User: How can a small helical binder cover a site that mixes exposed hydrophobic side chains with polar and charged ones? My target is the flagellar basal body rod protein FlgC from Buchnera aphidicola.

Target sequence: MSLMNILKICESSLKVESEKIRIHTNNLSNSESIEFKNGKYYPYTAKMAILESCKNNENIYEGVKIKKIVNIKDPYKKVYNPSHPLSDSNGYLKLPNVNFLNETLKCLEAHRRYEANLEILKATKNIIMKTLSISD

Starting minibinder, 64 residues: MTEEQKELQRQFLKLVKKWQPDFDVDEFLRLHNEEFEKAGGSFTKGQNNKVMAELAYKFLEESQ

Advisor: It has to bury the greasy surface while leaving polar groups with partners or access to water. All structures and binding outcomes here come from computation, and none has been measured.

Binder helix 1 lays L8, Q11, F12, L15, V16 and W19 along a target helix bearing F100, L101, T104, L105 and L108. Binder helix 3 follows the target from I21 to E32 and also reaches F100 and H111. Each trial makes a replacement in the binder and is compared with the baseline, the best design so far.

User: What does E54I do?

Advisor: E54, in helix 3, only grazes target S29. Isoleucine is predicted to impair binding. The variant has no reliable pose, so the cause is uncertain, but a hydrophobic group may be poorly suited to the edge of the interface.

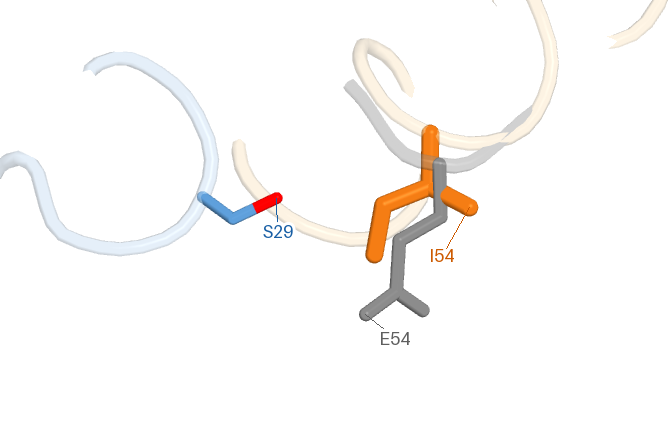
E54I laid onto the baseline pose near target S29, with the old side chain gray, the new one orange and target residues blue. Only one of the repeated predictions is pictured each time, with dashes for its possible hydrogen bonds; only those that persist from model to model count as bonds in the text.

User: And E54K, which reverses the charge?

Advisor: Exchanging the same glutamate beside target S29 for lysine is computed to be unfavorable. No dependable binding arrangement emerges. Lysine is polar too, which suggests that the negative charge itself may matter.

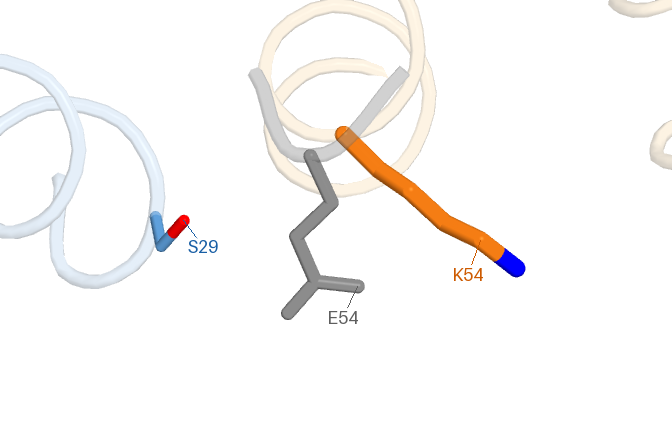
E54K beside target S29.

User: What about E54L?

Advisor: Leucine, which generally suits helices better than isoleucine, takes the place of the glutamate brushing target S29. The result is a predicted loss, with the binder's placement uncertain. All three replacements remove the carboxylate, though its faint contact does not explain why it is preferred.

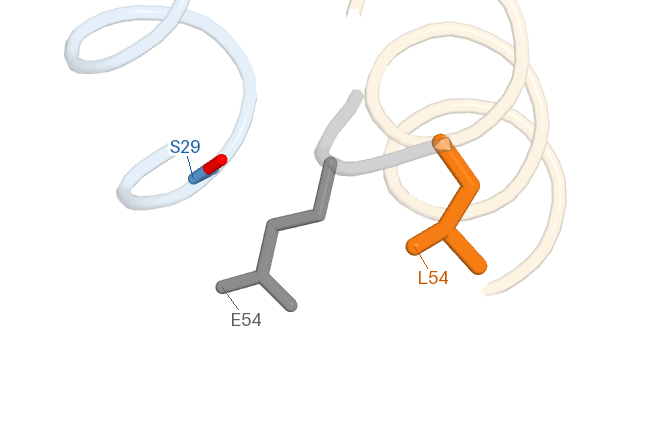
E54L next to target S29.

User: How does F12L fare?

Advisor: F12, in helix 1, rests against target F100 and T104. Leucine is inferior by the score. Its contacts cannot be assigned with confidence, but a smaller aliphatic group probably covers this patch less well than a broad ring.

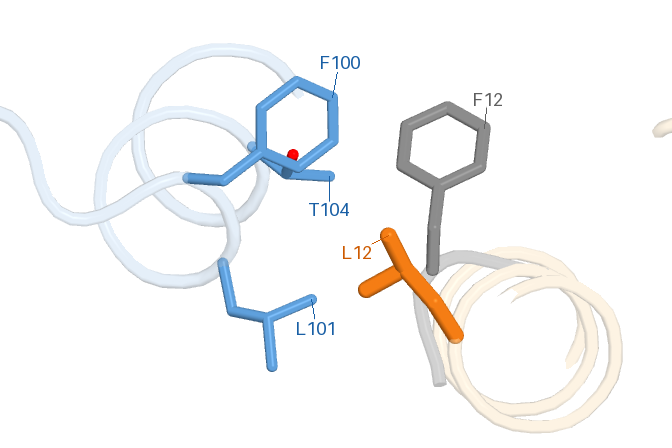
F12L overlaid on the baseline pose, with target F100, L101 and T104.

User: What happens with Y57H?

Advisor: Y57, in helix 3, lies across target I21, R22 and T25. Histidine is predicted to be damaging, and no trustworthy pose results. Its smaller, more polar ring may be unable to span those side chains.

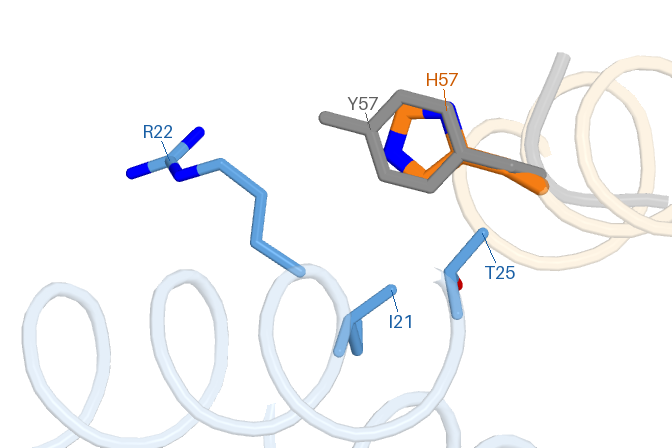
Y57H placed on the baseline pose, facing target I21, R22 and T25.

User: And Q20V?

Advisor: Q20 sits in the loop after helix 1, in marginal contact with target H111. Valine is predicted to improve binding, so Q20V enters the baseline. It lightly touches target L108 and H111, and a compact nonpolar group plausibly suits this border of the hydrophobic patch.

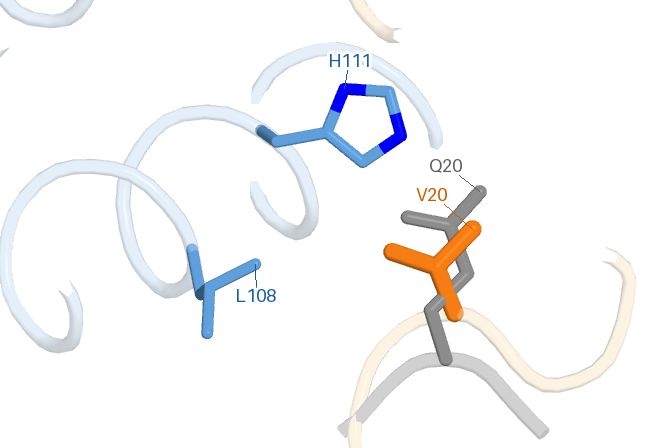
Q20V near target L108 and H111.

User: What does A53M do on that background?

Advisor: A53, in helix 3, sits against target L28. Methionine brings a large predicted loss and leaves the pose unresolved. The helices probably approach too closely here to admit much more than a methyl group.

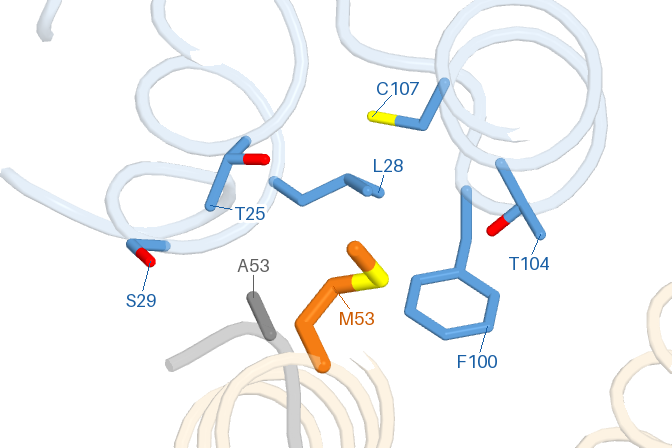
A53M among target T25, L28, S29, F100, T104 and C107.

User: How about L60A?

Advisor: L60, late in helix 3, leans on target H111. Alanine is computed to be strongly unfavorable. There is no reliable complex to inspect, but shortening the side chain likely removes packing against the histidine ring.

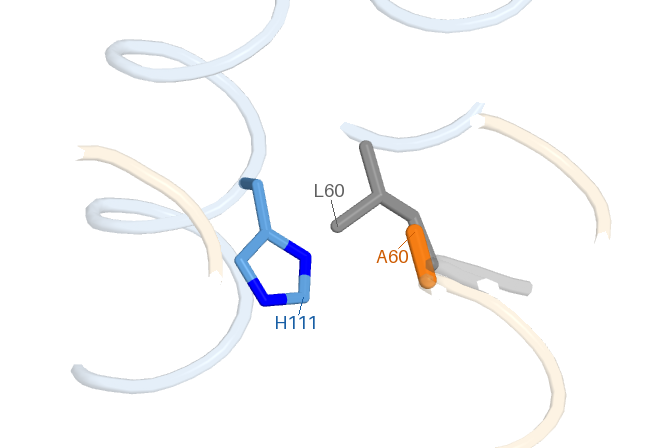
L60A superimposed on the baseline pose beside target H111.

User: What comes of N49Y?

Advisor: N49, in helix 3, hydrogen bonds to target S31 and packs against F100. Tyrosine is predicted to impair binding severely, with no convincing pose. Asparagine may have just the reach and polar geometry to serve both partners.

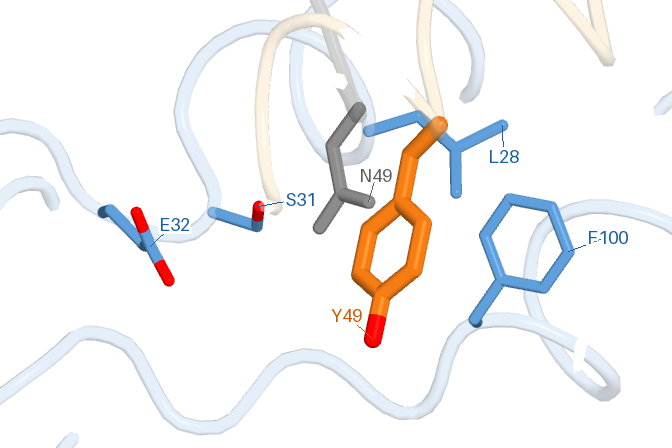
N49Y with target L28, S31, E32 and F100.

User: And G46K?

Advisor: G46, early in helix 3, makes glancing contact with target E32. Lysine is far inferior by the score. The binder's position is uncertain, so nothing supports a new salt bridge. Binder K45 already pairs with that glutamate, and a long neighboring side chain may crowd the site.

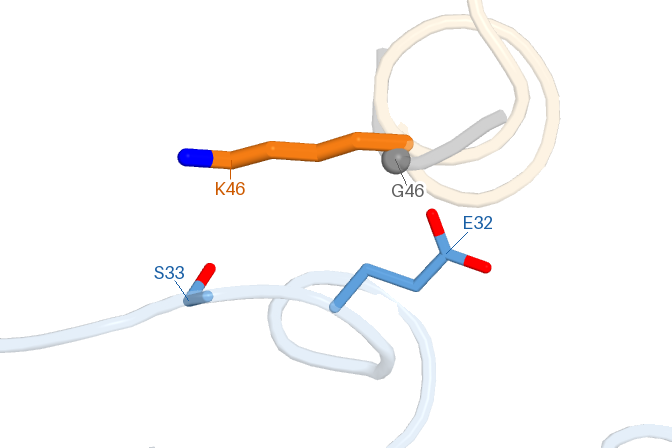
G46K near target E32 and S33.

User: How does N49F compare with the baseline?

Advisor: This puts a purely nonpolar ring where asparagine meets target S31 and F100. It is predicted to be highly damaging, and its contacts remain undefined. Both aromatic replacements add bulk and remove the amide, and either change could be responsible.

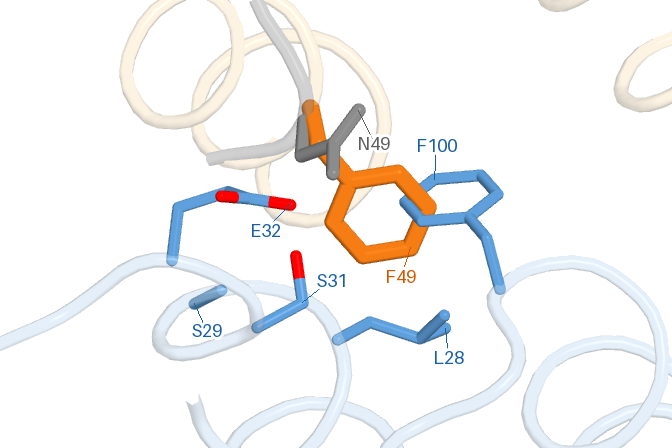
N49F laid onto the baseline pose, with target L28, S29, S31, E32 and F100.

User: What about K18E?

Advisor: K18, in helix 1, has no persistent contact with the target. Glutamate gives a predicted gain and joins Q20V in the baseline. E18 just reaches target R112. A negative charge may suit the arginine's surroundings better than a positive one, although no salt bridge is modelled.

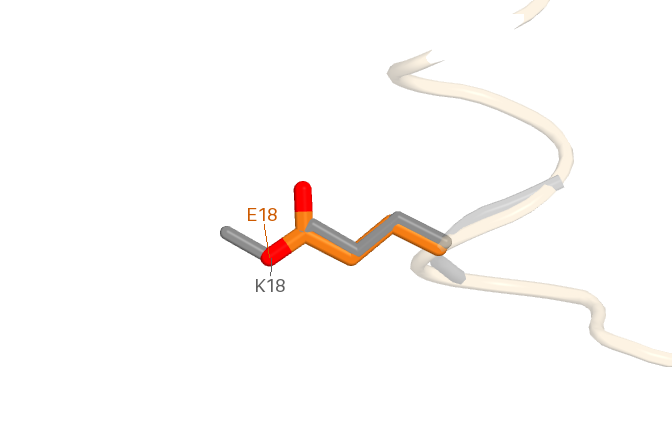
K18E, with no target residue close enough to be drawn.

User: What does M52I do?

Advisor: M52, in helix 3, presses against target F100. Isoleucine is computed to be very unfavorable, yielding no dependable pose. Methionine's flexible chain may fit around the ring in a way that a shorter, beta-branched one cannot.

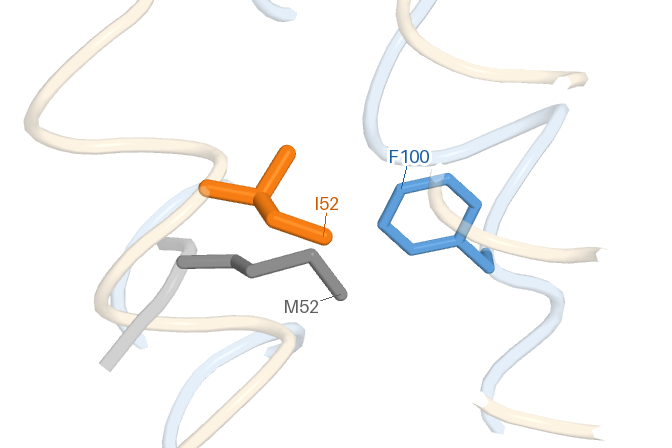
M52I beside target F100.

User: And V20F?

Advisor: In the current baseline, the loop residue V20 rests on target H111. Phenylalanine produces a large predicted loss. Its ring contacts target L108, H111, R112 and E115, and binder Y57 gains packing on H111, so the contacts alone do not explain the result. The ring may strain the loop or shield charged groups from water.

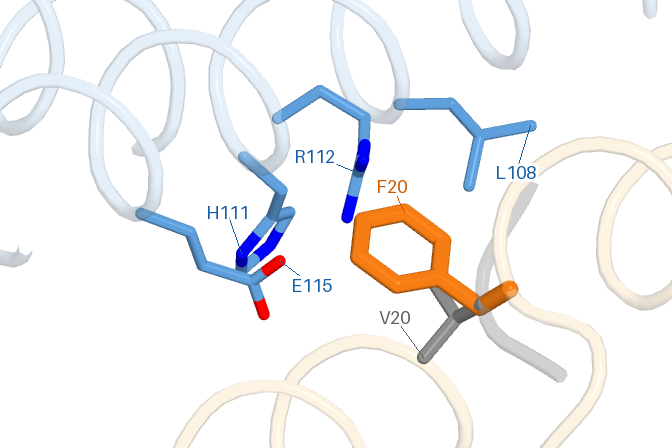
V20F among target L108, H111, R112 and E115.

User: How does A56L fare?

Advisor: A56, in helix 3, makes no consistent target contact. Leucine is predicted to be highly advantageous and is carried forward with Q20V and K18E. It lightly touches target L28, T104, C107 and L108, while binder Y57 picks up packing on target R22 relative to the previous baseline. Leucine probably fills a gap between the two target helices that alanine leaves open.

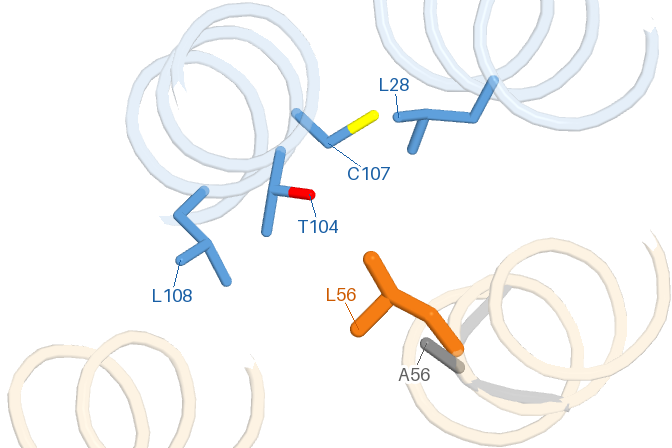
A56L facing target L28, T104, C107 and L108.

User: What happens with A53I?

Advisor: A53 now nestles against target L28 and S29. Isoleucine is predicted to impair binding greatly. It keeps target L28 and reaches F100 but loses S29. The salt bridge from binder K45 to target E32 also disappears, as does the packing of binder K50 on target S29 and binder Y57 on target R22. Extra bulk seems to push helix 3 out of place, which would fit the methionine result too.

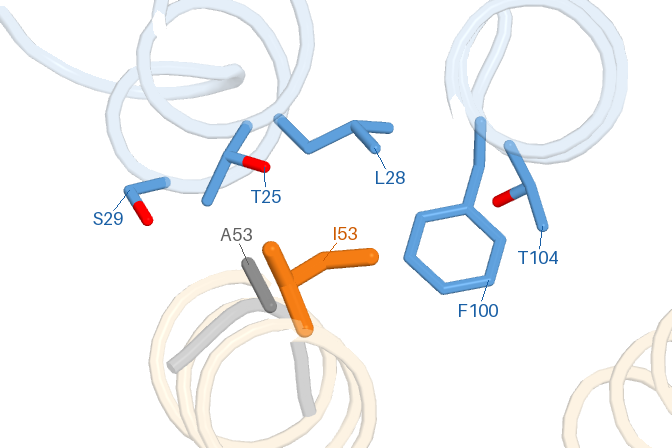
A53I with target T25, L28, S29, F100 and T104.

User: What about N49S?

Advisor: A smaller polar residue replaces the asparagine that bonds to target S31 and touches F100. Serine is far inferior by the score, with no reliable pose. Since both larger and smaller residues fare poorly, the position likely depends on asparagine's particular length and amide group.

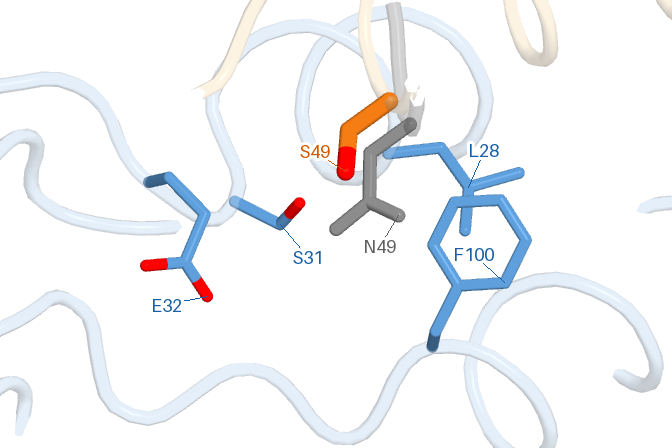
N49S overlaid on the baseline pose, with target L28, S31, E32 and F100.

User: And L8I?

Advisor: L8, in helix 1, contacts target F100 and L101. Isoleucine is predicted to be tolerated, with essentially no change, and the baseline keeps leucine. I8 meets the same target residues, suggesting that either shape can cover this spot.

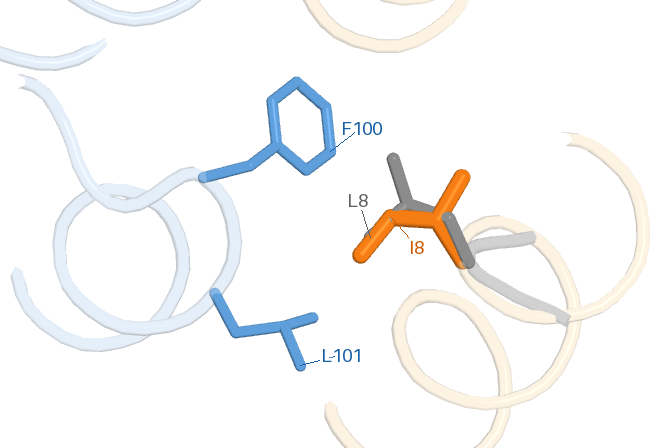
L8I against target F100 and L101.

User: Which design ranks best overall?

Advisor: The variant with K18E+Q20V+A56L is far superior to the start by the score, and its interface is predicted with confidence.

Its sequence: MTEEQKELQRQFLKLVKEWVPDFDVDEFLRLHNEEFEKAGGSFTKGQNNKVMAELLYKFLEESQ

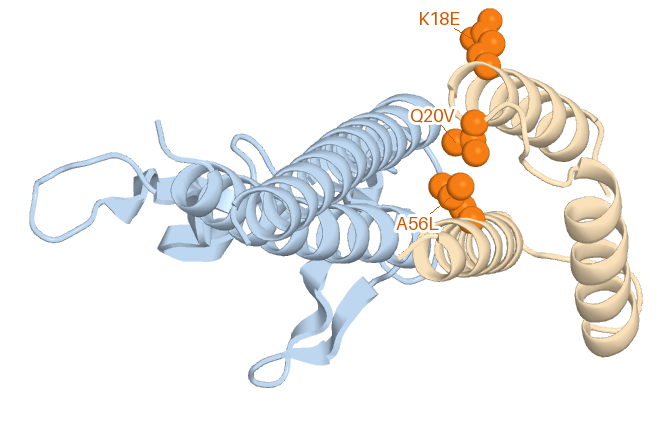
The whole final complex, with the target pale blue, the binder pale orange and the side chains changed by K18E+Q20V+A56L as orange spheres.

User: What does this target want from a binder?

Advisor: The predictions favor a closely fitted hydrophobic center with polar partners around it. On binder helix 1, L8, F12, L15, V16 and W19 cover the target from F100 to R112. Position 12 prefers phenylalanine to leucine, while position 8 accepts leucine or isoleucine. On helix 3, the favored side chains are flexible methionine at 52, small alanine at 53, leucine at 56 and 60, and tyrosine at 57.

At the margins, binder N49 hydrogen bonds to target S31 and binder K45 pairs with target E32. In the final model, binder S63 and Q64 also hydrogen bond to target E115 and S18, respectively, though no trial tests them. The predictions further favor glutamate at binder positions 18 and 54, compact valine at 20, and glycine over lysine at 46.

They argue against enlarging binder A53, placing phenylalanine at 20, branching at 52, trimming F12, Y57 or L60, and giving up the amide of N49. Added bulk is expected to help binding where there seems to be room for it, as at position 56, but more contacts alone do not ensure a predicted gain.